# Mutating an antibody Fv against an HMA domain-containing protein

The target was an HMA domain-containing protein from Cytophagales.

Target sequence: MDKQIKFKTNVKCGACVAGITPAMDNLKAKHWEVDLTSPDRILTVQGEIKPEEIKAALDRSGYKGESI

Starting Fv, with heavy (HC) and light (LC) chains each numbered sequentially: VH: EVQLVESGGGLVKPGGSLKLSCAASGFTFSSYYMSWVRQTPEKRLEWVATINRDGSFTYYPDSVKGRFTISRDNAKNSLYLQMSSLRSEDTAMYYCAREKFYRRRYRFIDYWGQGTSVTVSS VL: EIVLTQSPALMAASPGEKVTITCSVSLSDGDSVLFWYQQKSETSPKPWIYGTSNLASGVPVRFSGSGSGTSYSLTISSMEAEDAATYYCQQSSDSPQTFGGGTKLEIK

The predicted pose of the binder on its target:
Amino acid sequence: MDKQIKFKTNVKCGACVAGITPAMDNLKAKHWEVDLTSPDRILTVQGEIKPEEIKAALDRSGYKGESI
Amino acid sequence: EVQLVESGGGLVKPGGSLKLSCAASGFTFSSYYMSWVRQTPEKRLEWVATINRDGSFTYYPDSVKGRFTISRDNAKNSLYLQMSSLRSEDTAMYYCAREKFYRRRYRFIDYWGQGTSVTVSS
Amino acid sequence: EIVLTQSPALMAASPGEKVTITCSVSLSDGDSVLFWYQQKSETSPKPWIYGTSNLASGVPVRFSGSGSGTSYSLTISSMEAEDAATYYCQQSSDSPQTFGGGTKLEIK
């Protein structure tokens, strides 16, 4: 239940995180964040969300991500 | 009450190794990113290492990458910093730090430990 | 790497004076925010202001934070003796996270 899915992303700035927020909030995840101080801009998602749904949310927002 | 208590500091010669520990209590340790931040004798603060909640990712600045390893044991509520190939410029007070995210993207320190002193000198 | 430049490095203020400490950010990249820590002599730093303008728990209301882009400040509306400390700004908008050099504030 507390599974954490992690993605490497090209989300590079605070405004970029605002840009993905509508699509990410629509996933209804328990929690998510992007660590802007990580070199790979790691997106962490908690909840019963499939990796392909996360990737699609990033793609719809104009960003790229790869599940780890 | 939240507590972070560092230990393991001391005097070590250049090229030596030292392992720092941080005992956490008063909160759900596994729910937080943790970091080490050091304060030099000149009172500058320098970020040293960060580890995510489950320990799956660690991050370092270039100044310590390859020499320092951050780790955590969530069952023991403990954070560690293994330091090797120590240099005189690594002399500092080392703080264990608990971090939170502001607005899902900006990490900040919401609790600092007491610190443990490391002196690297011949 | 984002460089934070605090100004002034050292200052003194009399009780009741307004104090302003600034932190300049070498690069602003999006909707950045800043964090501030207070450190008194012989103690560890404490969270003081988070997200540019929010006071941490227990911080007196005479403190405030403001700013955007490349320019941020911490203000004390009326200096008190207990406010003598070193203040550090911090950013986490880009890798690696960095701190300012600190502003040592003394009571006159």

Every structure and binding outcome described here was predicted by computation, and none was measured.

## Step 1: HC Y33K and HC Y59Q

With HC Y33K and HC Y59Q together, computed binding went down sharply. HC Y33 had hydrogen-bonded to target E33, and HC Y59 had rested against target loop residues S38 and P39. The variant could not be placed reliably on the target, so its contacts were unknown. Losing both aromatic rings may have removed too much supporting surface, but neither mutation could be blamed alone. The starting design was kept.

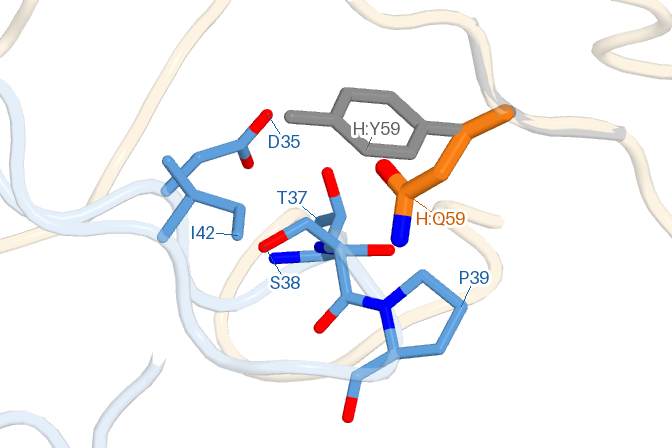
HC Y59Q, overlaid on the earlier design's pose, with the old side chain gray, the new one orange, and target D35, T37, S38, P39 and I42 blue. Only one of the repeated predictions is pictured each time, with dashes for its possible hydrogen bonds; some don't hold up in repeat predictions, and the text doesn't count them.

## Step 2: HC D54T

HC D54T was predicted to be damaging and was dropped. This CDR-H2 aspartate had formed a salt bridge with target K6, whereas threonine only grazed target Q4 and K6. A neutral side chain cannot balance the lysine's charge, which probably accounted for the loss.

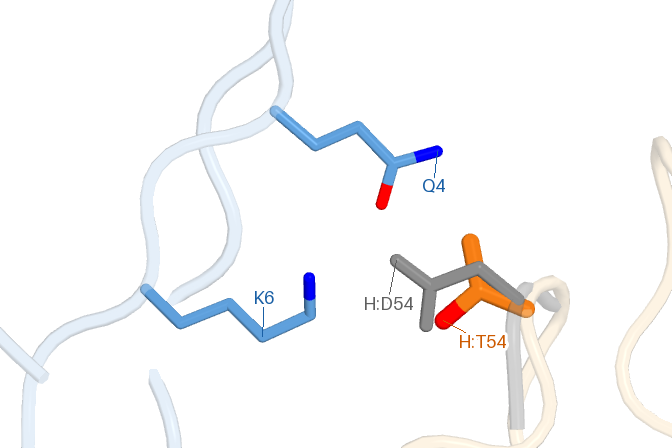
HC D54T beside target Q4 and K6.

## Step 3: HC Y59R

The calculation disfavored HC Y59R, and the tyrosine stayed. Arginine lay against target S38 and P39 as the ring had. Elsewhere, HC Y33 gained a hydrogen bond to target D35 and HC R104 a salt bridge to target D25, while HC R107 lost its packing against target D35. An aromatic face may suit the target's proline better than a flexible polar chain, a reading also consistent with step 1.

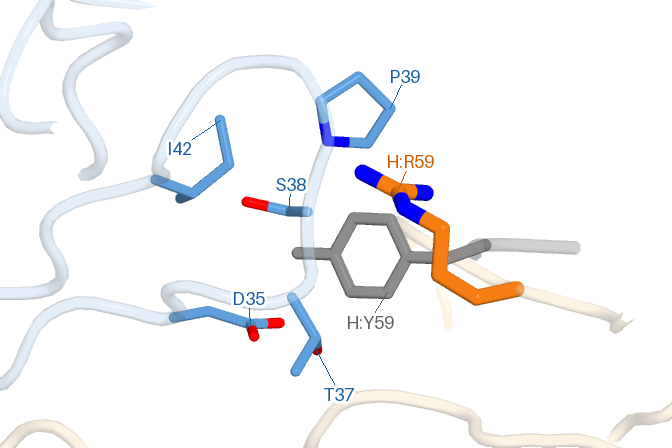
HC Y59R near target D35, T37, S38, P39 and I42.

## Step 4: HC R104N

The HC R104N variant was predicted to bind more tightly and became the best design so far. Like arginine, this CDR-H3 asparagine touched target W32, hydrogen-bonded to its backbone, and paired backbone to backbone with target V34. It no longer reached target E33. HC R105 also gained contact with target A18, and HC R107 lost its packing against target D35. A short amide may have secured the same strand with less flexibility to give up on binding.

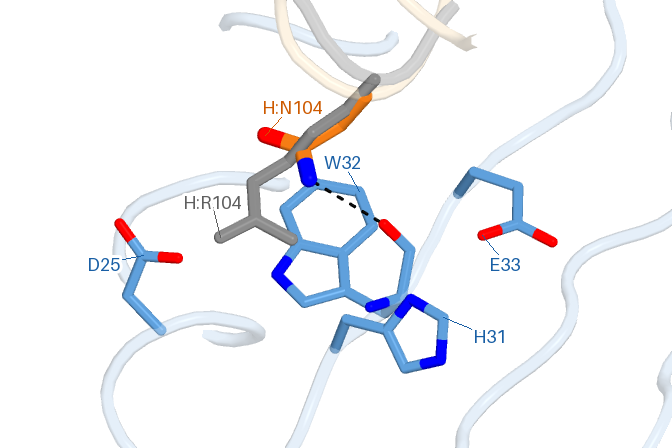
HC R104N with target D25, H31, W32 and E33.

## Step 5: LC S32A

LC S32A was predicted to be tolerated, with essentially no change in binding. Neither serine nor alanine at this CDR-L1 position made a lasting contact with the target, so the hydroxyl appeared dispensable. The mutation was not carried forward.

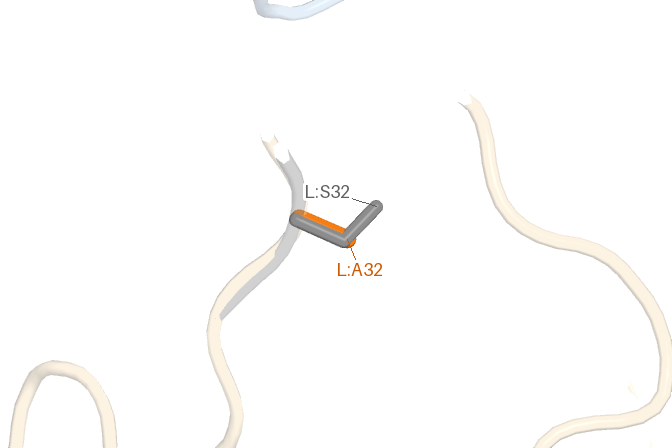
LC S32A, with no target residue near enough to draw.

## Step 6: LC D31Y

LC D31Y sent computed binding down steeply and was discarded. The aspartate had sat against target helix residues G14 and A15. Tyrosine kept those contacts and extended to target A18, but HC R105 lost its own contact with that alanine, and LC D29 lost target C13. The bulky ring may have gained surface at its neighbors' expense.

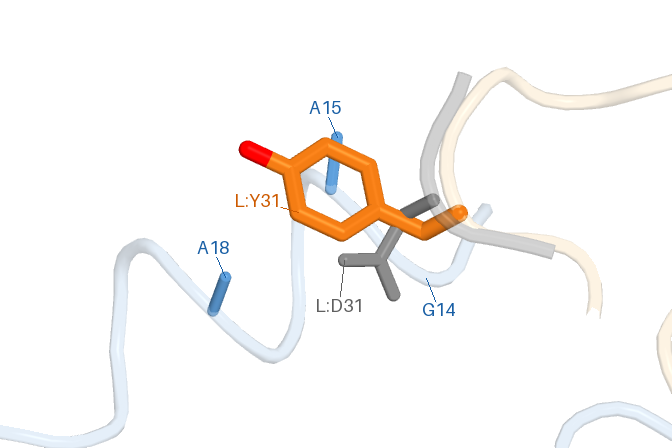
LC D31Y next to target G14, A15 and A18.

## Step 7: HC Y33H and LC S92A

The pairing of HC Y33H with LC S92A was predicted to be advantageous, and both entered the best design so far. In CDR-H1, tyrosine had touched and hydrogen-bonded to target E33, while histidine only brushed target E33 and D35. LC position 92, in CDR-L3, stayed at the fringe of target L36 and T37. HC R53 gained a hydrogen bond to target H31. Smaller side chains may have let nearby loops settle better, but the effects of the two mutations could not be separated.

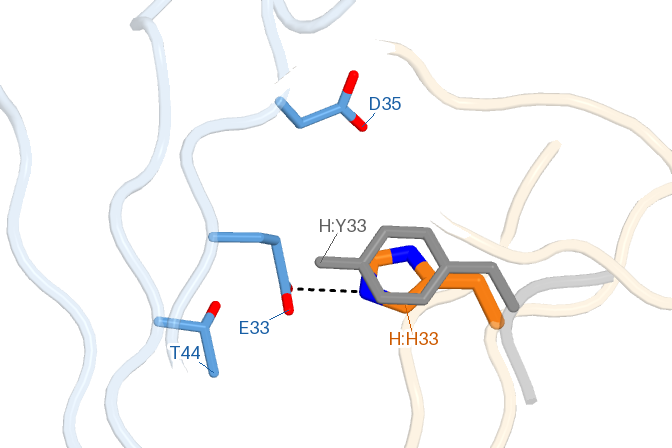
HC Y33H alongside target E33, D35 and T44.

## Step 8: LC D31Y

Made on the updated design, LC D31Y was disfavored by the calculation, and aspartate was retained. Both residues contacted target G14 and A15, so the contacts did not explain the drop. The deficit was smaller than in step 6, but again suggested that a large ring fitted poorly beside this helix.

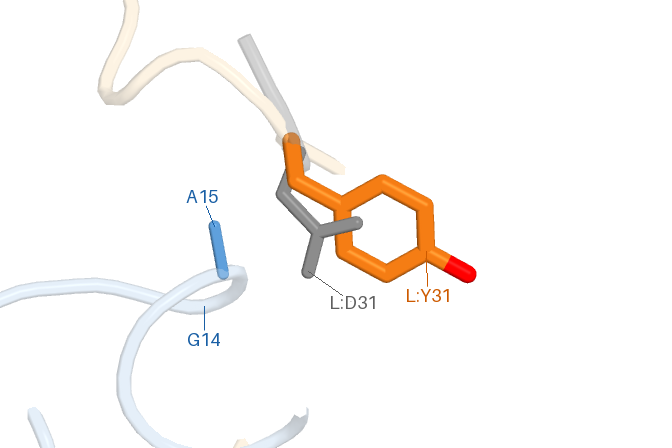
LC D31Y beside target G14 and A15.

## Step 9: HC F101H

HC F101H was predicted to be severely damaging and was rejected. The CDR-H3 phenylalanine had lain across target E33 and D35, and with histidine the model found no dependable binding arrangement. Although those target residues are acidic, their carbon atoms can support a nonpolar ring, and the smaller, more polar imidazole may have covered them poorly.

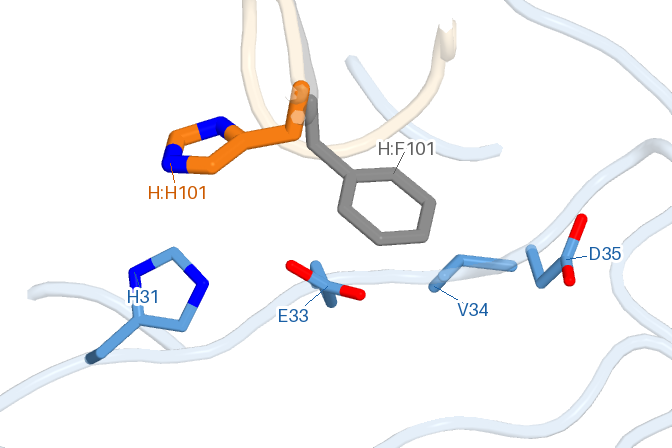
HC F101H with target H31, E33, V34 and D35.

## Step 10: LC S95Q

Computed binding went down with LC S95Q, so serine remained. It had touched target T37 and hydrogen-bonded to that residue's backbone. Glutamine contacted target T37 and P39 but lacked the bond. HC Y59 gained a hydrogen bond to target D35, while HC F57 lost target K6 and I68. The longer side chain probably overshot a backbone site suited to a short hydroxyl.

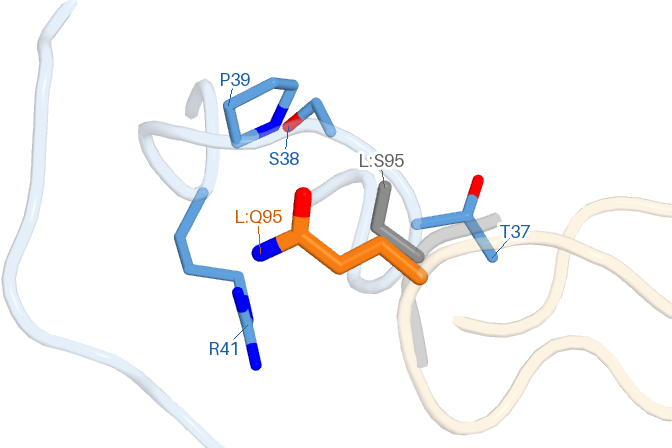
LC S95Q near target T37, S38, P39 and R41.

## Step 11: HC N104D and LC D29S

A variant carrying HC N104D and LC D29S was predicted to bind far more weakly and was set aside. HC N104 had bonded to the backbone of target W32 and V34, and LC D29 had touched target C13 and bonded to the backbone of target G14. The new complex was too uncertain to assign contacts. An added negative charge near target E33 was a plausible cause, but so was losing the LC aspartate.

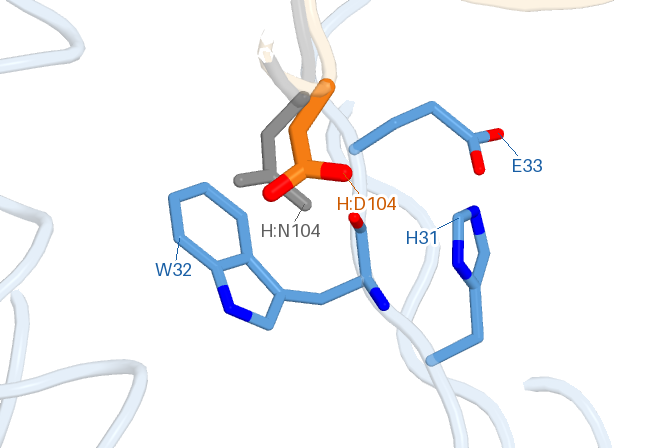
HC N104D, superimposed on the earlier design's pose, with target H31, W32 and E33.

## Step 12: HC F101A

The calculation strongly disfavored HC F101A, which was not kept. Phenylalanine had spanned target E33 and D35, but alanine reached only E33. HC R107 switched its salt bridge from target D35 to E33 and lost its hydrogen bond to target T37. New contacts from HC Y106 to target G14 and from LC D31 to the backbone of target A15 did not compensate. The ring seemed both to cover the target and to help position HC R107.

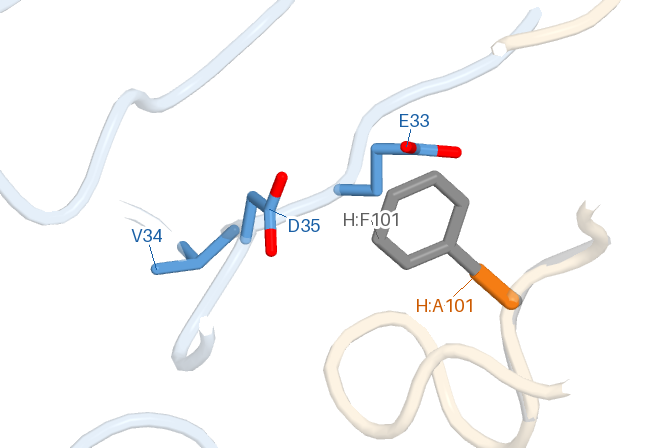
HC F101A next to target E33, V34 and D35.

## Step 13: HC N104R

The reversion HC N104R lowered computed binding, leaving asparagine in place. Arginine preserved the interactions with target W32 and V34 and regained contact with target E33. As step 4 had suggested, that extra contact apparently did not repay the cost of a long, flexible side chain.

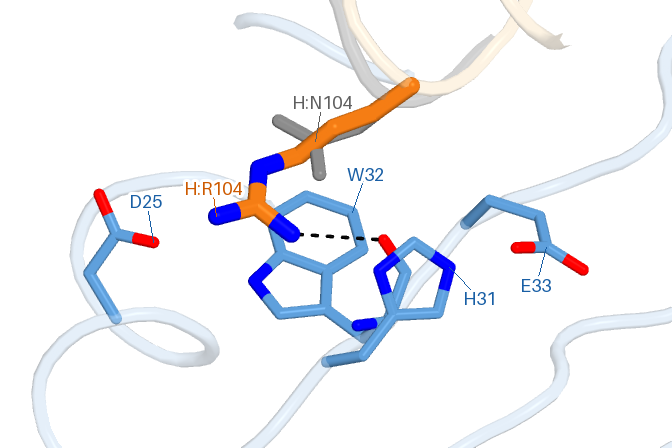
HC N104R alongside target D25, H31, W32 and E33.

## Step 14: HC F57L

Computed binding went up with HC F57L, which joined the best design so far. Both side chains at this CDR-H2 position nestled against target K6, I42 and I68, so the contacts gave no clear reason. A branched aliphatic group may have fitted the isoleucines and the lysine's carbon chain better than a flat ring.

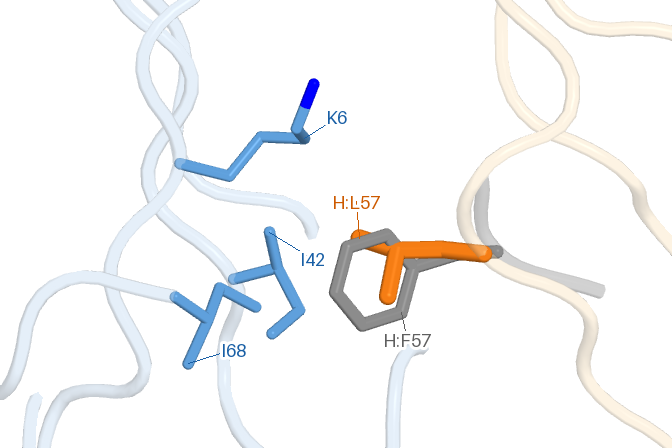
HC F57L with target K6, I42 and I68.

## Step 15: HC F101Y and LC S95T

Together, HC F101Y and LC S95T were predicted to be highly damaging, and neither was adopted. Tyrosine still covered target E33 and D35. Threonine kept serine's interactions with target T37 and added a backbone-to-backbone hydrogen bond with target L36. HC H33 gained a hydrogen bond to target E33 and HC R105 a contact with target A18, while HC R107 lost its packing against target D35. These changes did not account for so large a fall. The added hydroxyl or methyl group may have been hard to accommodate, but neither was tested alone.

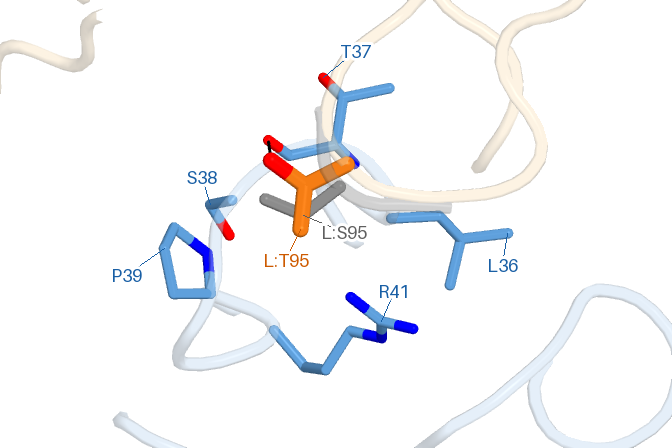
LC S95T beside target L36, T37, S38, P39 and R41.

## Step 16: HC N104V

With HC N104V, the Fv was predicted to bind more weakly, and the best design so far was unchanged. Valine touched target W32 and E33 and kept the main-chain pairing with target V34, but lost the hydrogen bond to the backbone of target W32. Compactness alone thus seemed insufficient without a polar group to make that bond.

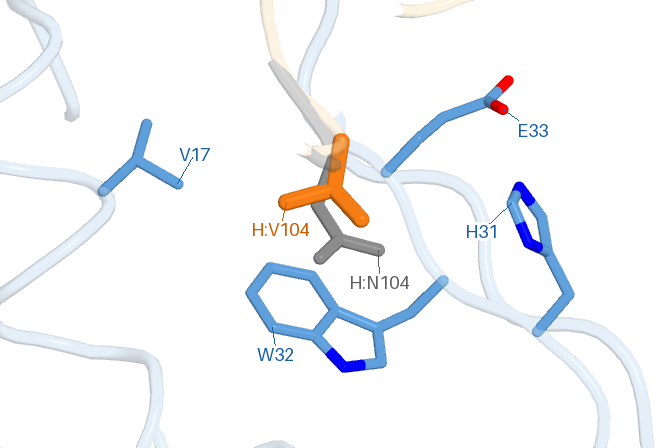
HC N104V near target V17, H31, W32 and E33.

## Step 17: LC D31N

LC D31N left computed binding about level and was not carried forward. Asparagine met target G14 and A15 just as aspartate had. Taken with the tyrosine results, this suggested that size mattered more here than charge.

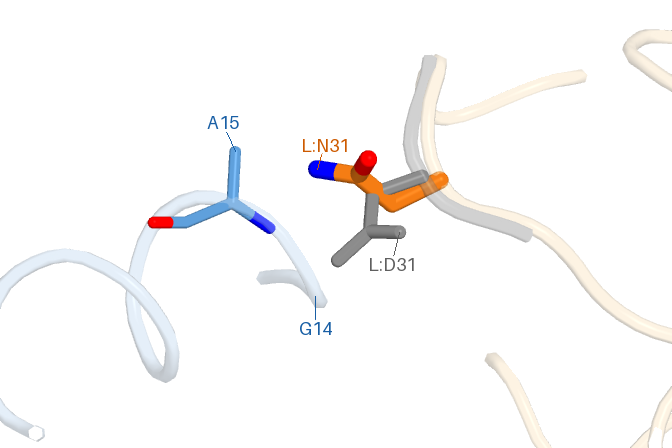
LC D31N with target G14 and A15.

## The final design

The best design overall came from step 14 and carried HC Y33H, HC F57L, HC R104N and LC S92A. It was predicted to bind far more tightly than the starting Fv, and its interface was modelled with confidence.

Final sequence: VH: EVQLVESGGGLVKPGGSLKLSCAASGFTFSSYHMSWVRQTPEKRLEWVATINRDGSLTYYPDSVKGRFTISRDNAKNSLYLQMSSLRSEDTAMYYCAREKFYRNRYRFIDYWGQGTSVTVSS VL: EIVLTQSPALMAASPGEKVTITCSVSLSDGDSVLFWYQQKSETSPKPWIYGTSNLASGVPVRFSGSGSGTSYSLTISSMEAEDAATYYCQQASDSPQTFGGGTKLEIK

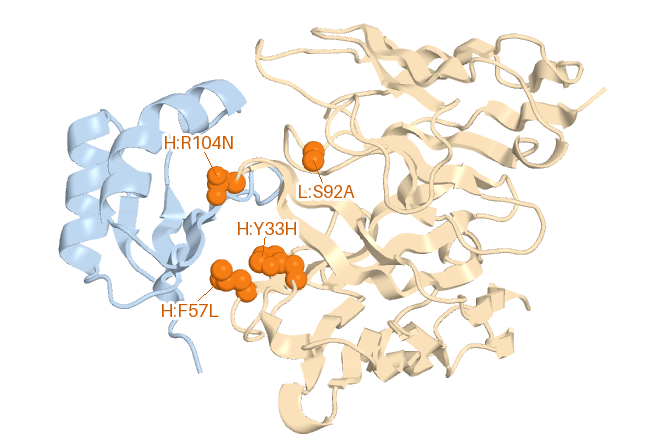
The whole final complex, with the target pale blue, the binder pale orange, and side chains that differ from the start as orange spheres.

## What this target wants from a binder

The predictions favored an interface centered on target W32 through T37, held largely by CDR-H3. They preferred a compact, neutral hydrogen-bonding residue at HC 104 and phenylalanine at HC 101. In the final model, HC R107 bonded to target D35 and T37, and HC R105 and Y106 covered target L36, though these three were never varied.

Around that core, the calculation favored an acid at HC 54 for target K6, leucine at HC 57 for the isoleucine patch, tyrosine at HC 59 against target P39, and serine at LC 95 for the backbone of target T37. Aspartate and asparagine served equally at LC 31. Salt bridges from HC R53 to target E33 and from LC D94 to target R41 were present but untested, and HC H33 and LC A92 were supported only as a pair.

The predictions argued against shrinking HC F101, neutralizing HC D54, placing long polar chains at HC 59 or LC 95, using arginine or valine at HC 104, and setting a bulky ring against the target helix at LC 31. Several disfavored variants gained contacts, so a side chain's fit appeared to count for more than its reach.